# Minibinder variants against the Yvh1 phosphatase domain

The binder covers a surface made largely of loops, with aromatic, aliphatic and charged side chains, on the tyrosine-protein phosphatase domain of Yvh1 from Schizosaccharomyces pombe. It is a 63-residue minibinder that faces this surface with its second and third helices.

Target sequence: NDLSEISKNLYISSWKTASELVSTSDKGIDYTLSAMSINPNLSVPEQQHLWLQIEDSSSQNILQYFEKSNKFIAFALSKNAKVLVHCFAGISRSVTLVAAYLMKENNWNTEEALSHINERRSGISPNANFLRQLRVYFECNYQ

Starting binder: QSAEEIIEEKLKIYVEALRERPGVSKKFTEIQIEILKAAFEEALKKKDLKLFEGFYKEAEAVQ

All structures and outcomes here are computed predictions, unverified by measurement. Each variant is made from the best design so far and compared with it, and its replacements are carried forward only where stated.

## G54Q

Problem: Characterise the effect of G54Q on binding.

Solution: Unfavourable: predicted binding suffers. G54, in helix 3, only grazes target I38. With glutamine the binder has no reliable placement, perhaps because room there is limited.

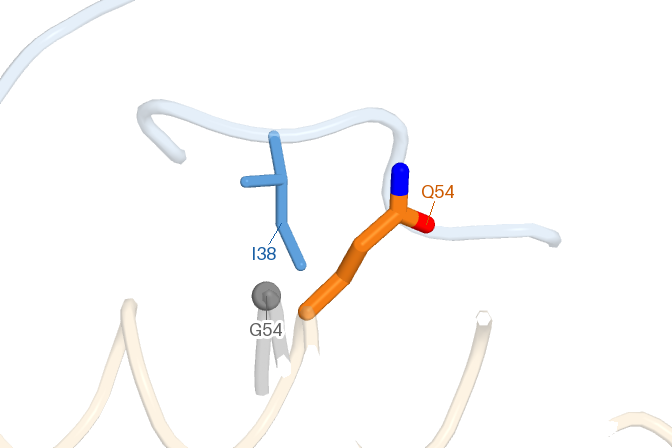
G54Q beside target I38, with the old side chain gray, the new one orange and target residues blue. In every panel, a dashed line is a polar contact in that particular model; a bond that most other predictions lack is treated as absent in the text.

## F55W and E58I

Problem: Would the F55W, E58I variant bind more weakly than the best design so far, or more strongly?

Solution: More weakly, the prediction says. In helix 3, F55 rests against target W15, M36, I38 and F88, while E58 hydrogen-bonds to target S37 and forms a salt bridge with R93. The variant's contacts are uncertain, and either replacement could be responsible.

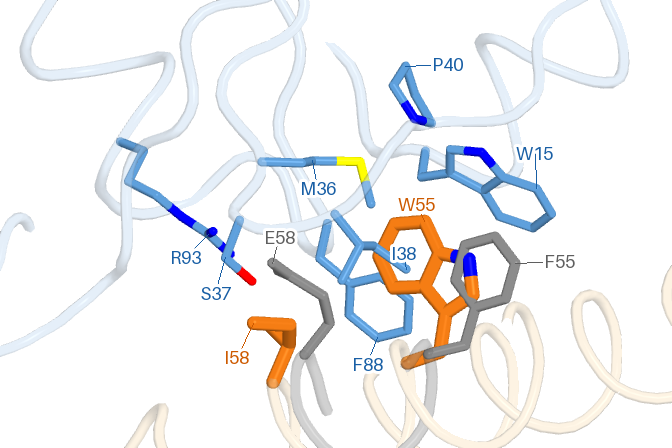
F55W and E58I, laid onto the earlier pose, near target W15, S37, F88 and R93.

## F55W

Problem: What does F55W alone do to binding?

Solution: It weakens predicted binding. No dependable pose emerges even with E58 intact, suggesting that tryptophan is too bulky for the hydrophobic patch phenylalanine occupies.

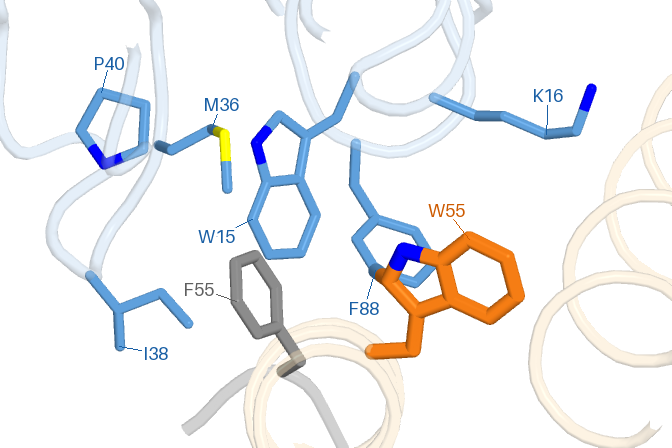
F55W among target W15, M36, I38 and F88.

## F28R and E42F

Problem: Characterise the effect of F28R with E42F.

Solution: Highly favourable: predicted binding improves greatly, and both helix 2 replacements are carried forward. R28 keeps phenylalanine's contact with target I91, adding a salt bridge to D56 and a hydrogen bond to the S125 backbone. F42 trades glutamate's hydrogen bond to target N41 for packing against W15 and N41, plausibly burying aromatic surface. This variant cannot separate their contributions.

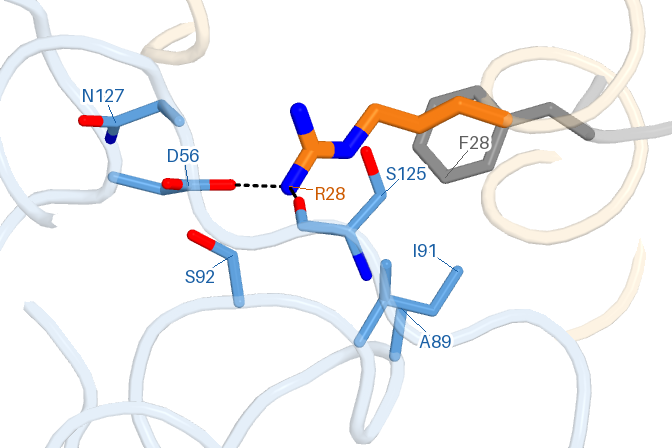
F28R near target D56, I91 and S125.

## L51Y

Problem: Would L51Y make binding weaker or stronger?

Solution: Far weaker, as modelled. L51, in helix 3, leans on target N41. Tyrosine leaves the binding arrangement unresolved, possibly because its ring fits poorly there.

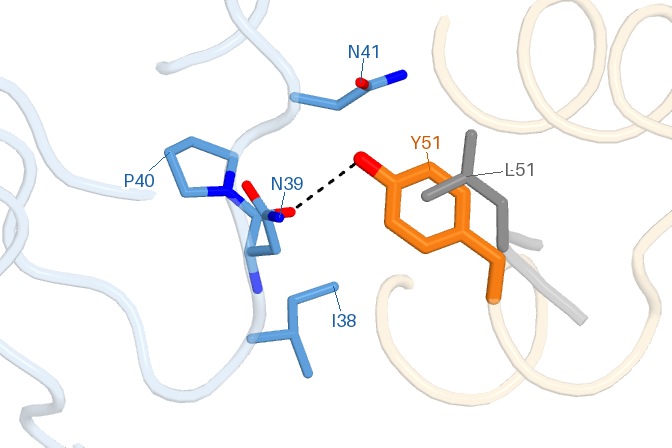
L51Y near target P40 and N41.

## R28L

Problem: What does R28L do to binding?

Solution: Nothing notable; predicted binding holds steady, and R28 stays. Leucine keeps the contact with target I91 but loses the links to D56 and S125. Those links therefore seem dispensable, hinting that E42F supplies much of the earlier gain.

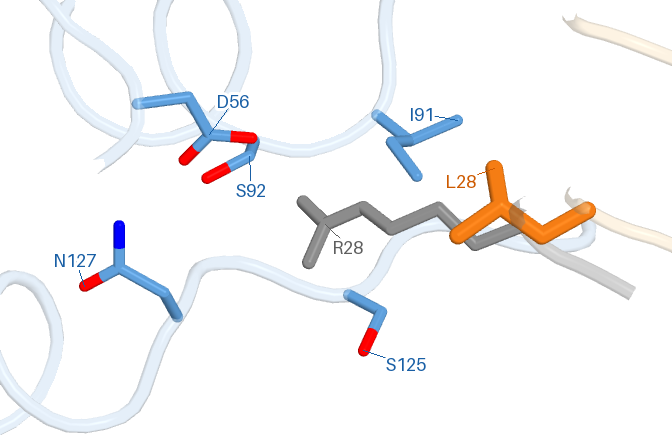
R28L near target D56, I91 and S125.

## F42L and G54Q

Problem: Characterise the effect of F42L with G54Q.

Solution: Unfavourable: computed binding suffers. L42 still meets target W15 but loses N41, while Q54 presses against target I38, which glycine only grazes. Since G54Q alone is also unfavourable, leucine's share is unclear.

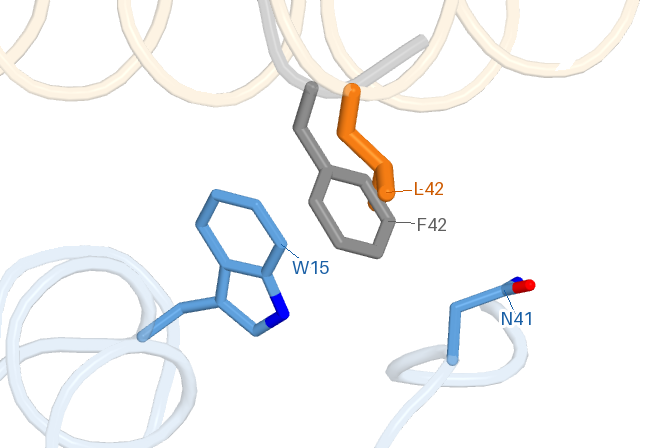
F42L beside target W15 and N41.

## E58L

Problem: Would the E58L variant bind more weakly or more strongly?

Solution: Much more weakly, by prediction. Leucine cannot reproduce glutamate's hydrogen bonds to target S37 or its salt bridge with R93, which probably explains why no clear pose emerges.

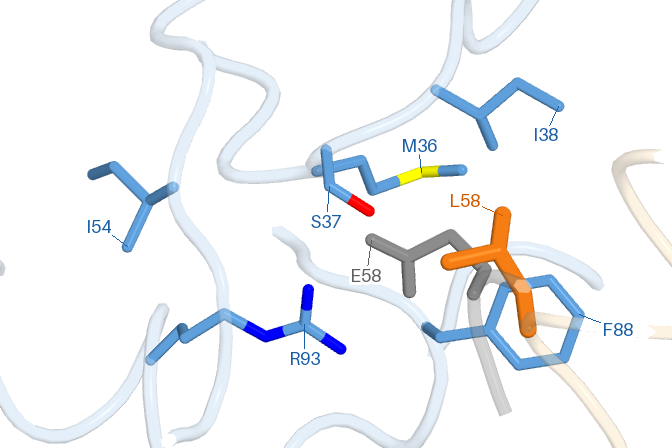
E58L near target M36, S37, F88 and R93.

## L51F

Problem: What does L51F do to binding?

Solution: It greatly weakens predicted binding. Phenylalanine retains target N41 and adds W15, and binder Q32 now reaches target F88. These added contacts do not explain the loss, though both aromatic replacements here fare badly.

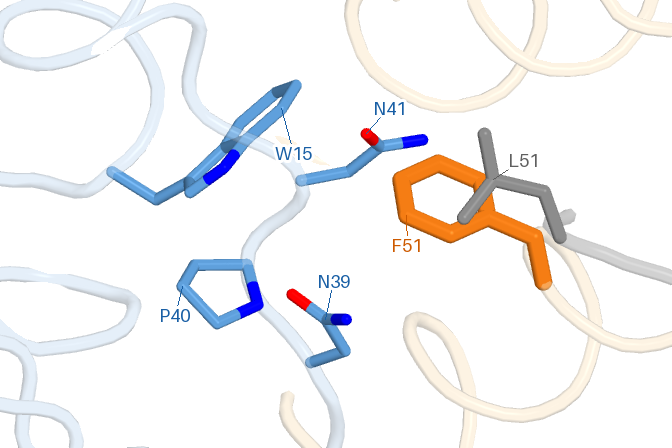
L51F near target W15 and N41.

## F42S

Problem: Characterise the effect of F42S.

Solution: Highly unfavourable: modelled binding suffers badly. F42 lies against target W15 and N41, whereas serine leaves the binder's position uncertain. It is probably too small and polar to cover that surface.

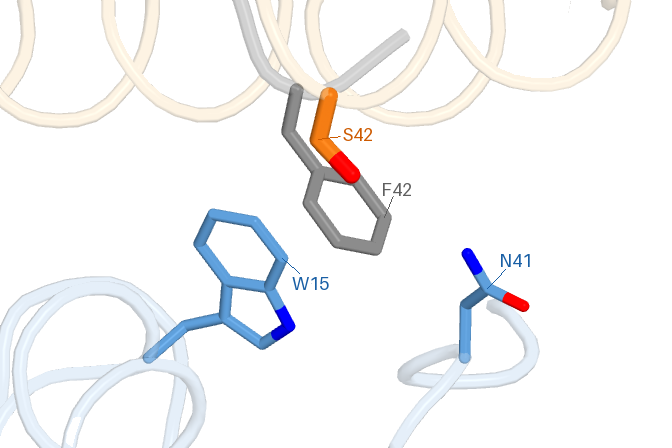
F42S beside target W15 and N41.

## I31Y

Problem: Would I31Y make binding weaker or stronger?

Solution: Stronger, the prediction says, and I31Y is carried forward. Isoleucine, in helix 2, touches only target I91. Tyrosine keeps that contact, adds target A89, and hydrogen-bonds to D2, R121 and the A89 backbone. A ring with a polar tip appears to suit this mixed surface.

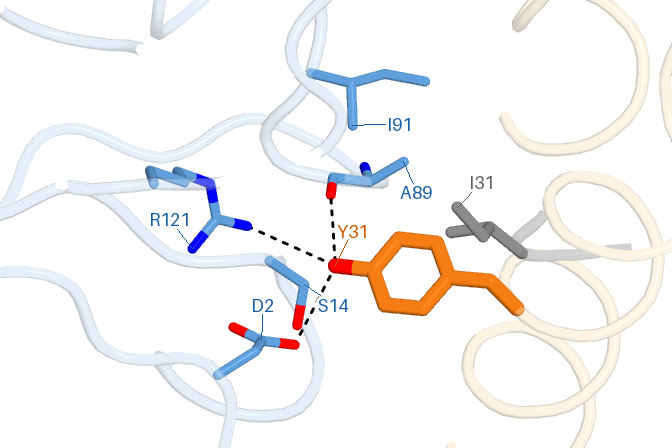
I31Y among target D2, A89, I91 and R121.

## F55S and E58L

Problem: What do F55S and E58L together do to binding?

Solution: They sharply weaken predicted binding. The binder gives up both the ring against target W15, M36, I38 and F88 and the carboxylate facing S37 and R93, and cannot be placed reliably. E58L is very costly alone, so serine's effect remains unknown.

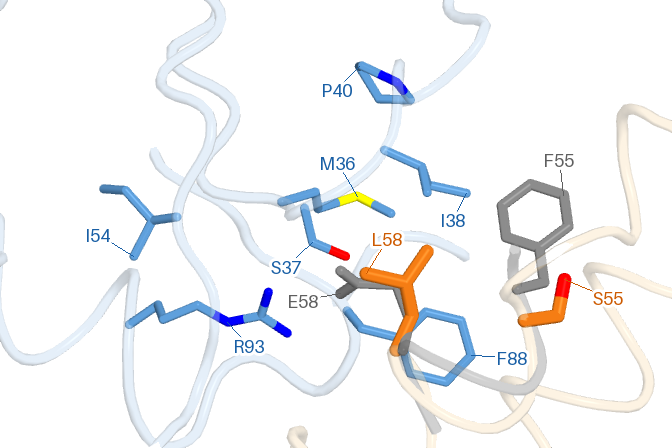
F55S and E58L, laid onto the earlier pose, near target M36, S37, F88 and R93.

## E34D and K57R

Problem: Characterise the effect of E34D with K57R.

Solution: Favourable: computed binding improves, and both are kept. In helix 2, E34 only brushes target K16, whereas the shorter D34 forms a salt bridge with it. Position 57, in helix 3, makes no lasting target contact with either side chain. The salt bridge is the likelier cause, although neither replacement is tested alone.

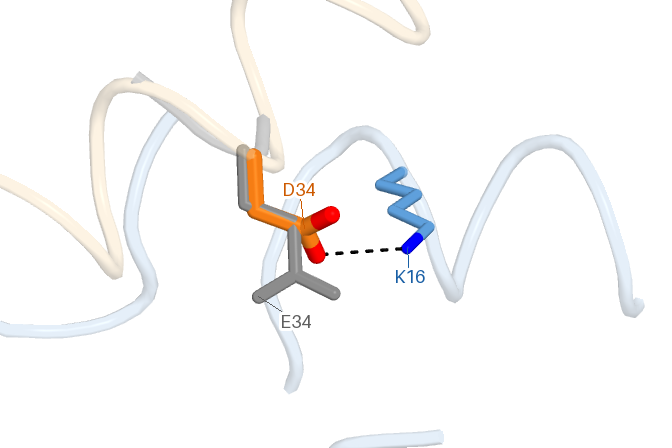
E34D beside target K16.

## L36R

Problem: Would the L36R variant bind more weakly or more strongly?

Solution: More weakly, as modelled. In helix 2, arginine lies against target F88, which leucine scarcely reaches, and binder A39 also gains F88. However, binder R28 loses target I91 and binder I35 loses target S14, suggesting an unhelpful shift of the helix.

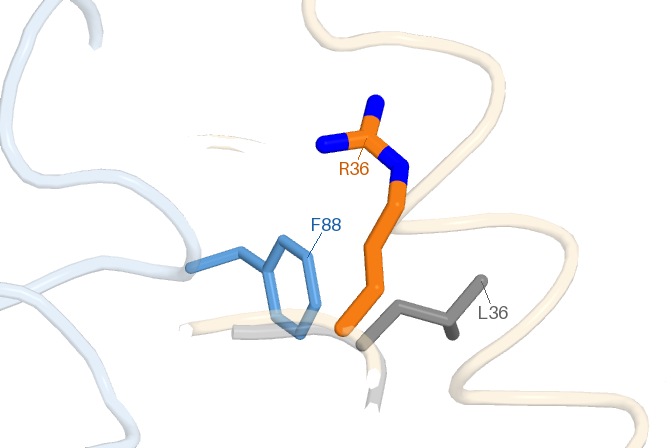
L36R beside target F88.

## I35V and E58A

Problem: What do I35V and E58A do to binding?

Solution: They greatly weaken predicted binding. Valine shortens a helix 2 side chain that touches target S14, K16, F88 and A89, while alanine cannot make glutamate's bonds to target S37 and R93. The resulting pose is uncertain. The E58L result makes E58A a suspect, but I35V may contribute.

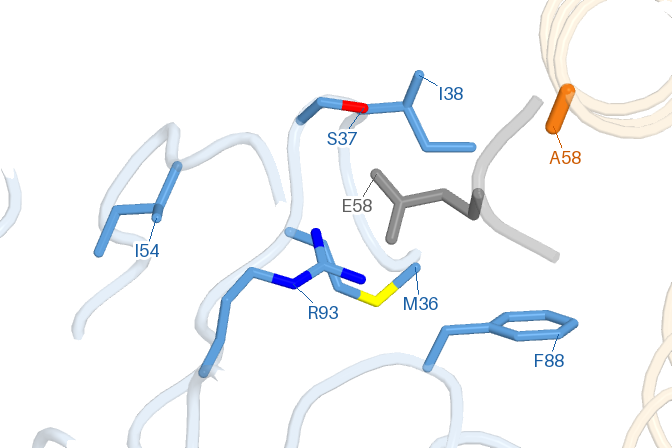
E58A, laid onto the earlier pose, near target S37, F88 and R93.

## L49V

Problem: Characterise the effect of L49V.

Solution: Favourable: predicted binding improves, and L49V is kept. Neither side chain at this helix 3 position consistently touches the target, and binder L51 loses its contact with target N41. The contacts leave the gain unexplained.

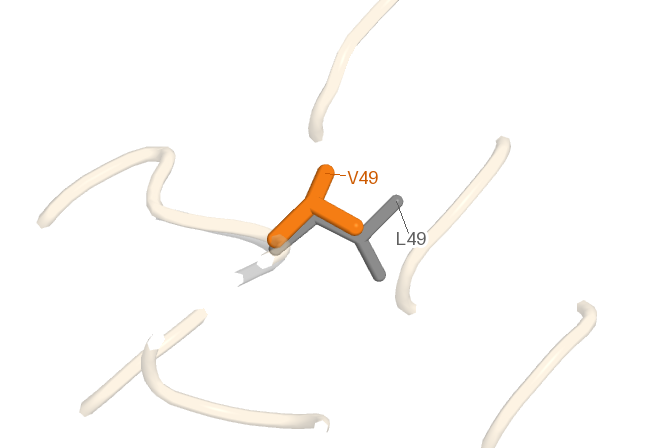
L49V, with no target residue close enough to be drawn.

## D34G and E58R

Problem: Would D34G with E58R make binding weaker or stronger?

Solution: Far weaker, by prediction. The acidic partners of target K16 and R93 both disappear, and no trustworthy pose remains. Arginine may also repel target R93, and glycine may loosen helix 2, but their effects cannot be separated.

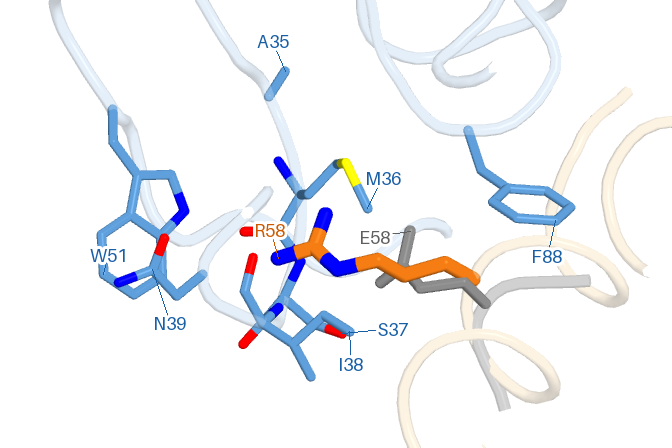
E58R, laid onto the earlier pose, near target M36, S37, I38 and F88.

## F28R, I31Y, E34D, E42F, L49V and K57R together

The best design overall carries these six replacements. It is predicted to bind far better than the start, with a confidently modelled interface.

Final binder: QSAEEIIEEKLKIYVEALRERPGVSKKRTEYQIDILKAAFEFALKKKDVKLFEGFYREAEAVQ

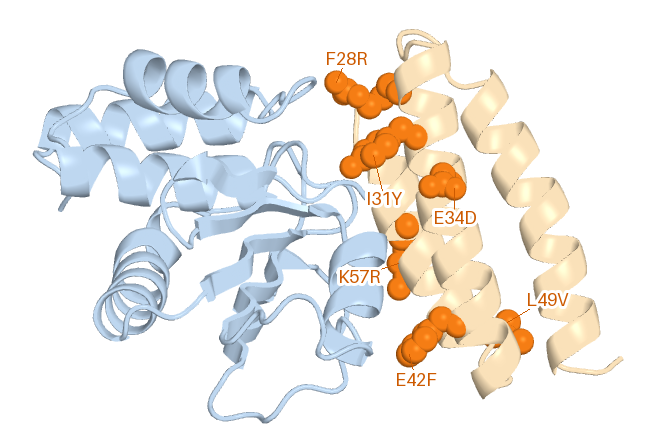
The final complex, with the target pale blue, the binder pale orange and side chains that differ from the start as orange spheres.

## What this target wants from a binder

The predictions favour hydrophobic coverage of target W15, M36, I38 and F88, supplied by binder F55 and F42 alongside I35, A39 and A59. Beside this patch they favour glutamate at binder position 58, bonded to target S37 and R93. Every variant that replaces it fares worse.

Along helix 2, they favour tyrosine at 31 for both packing and hydrogen bonding, and probably aspartate at 34, facing target K16. Binder position 28 accepts arginine or leucine, both touching target I91. The salt bridge to target D56 seems optional and is absent from the final complex, where R28 hydrogen-bonds to the backbone of target G123.

The predictions argue against tyrosine or phenylalanine at binder position 51, glutamine at 54, tryptophan at 55, arginine at 36 and serine at 42. Most of these add bulk, so a side chain's fit appears to matter more than how much of the target it reaches.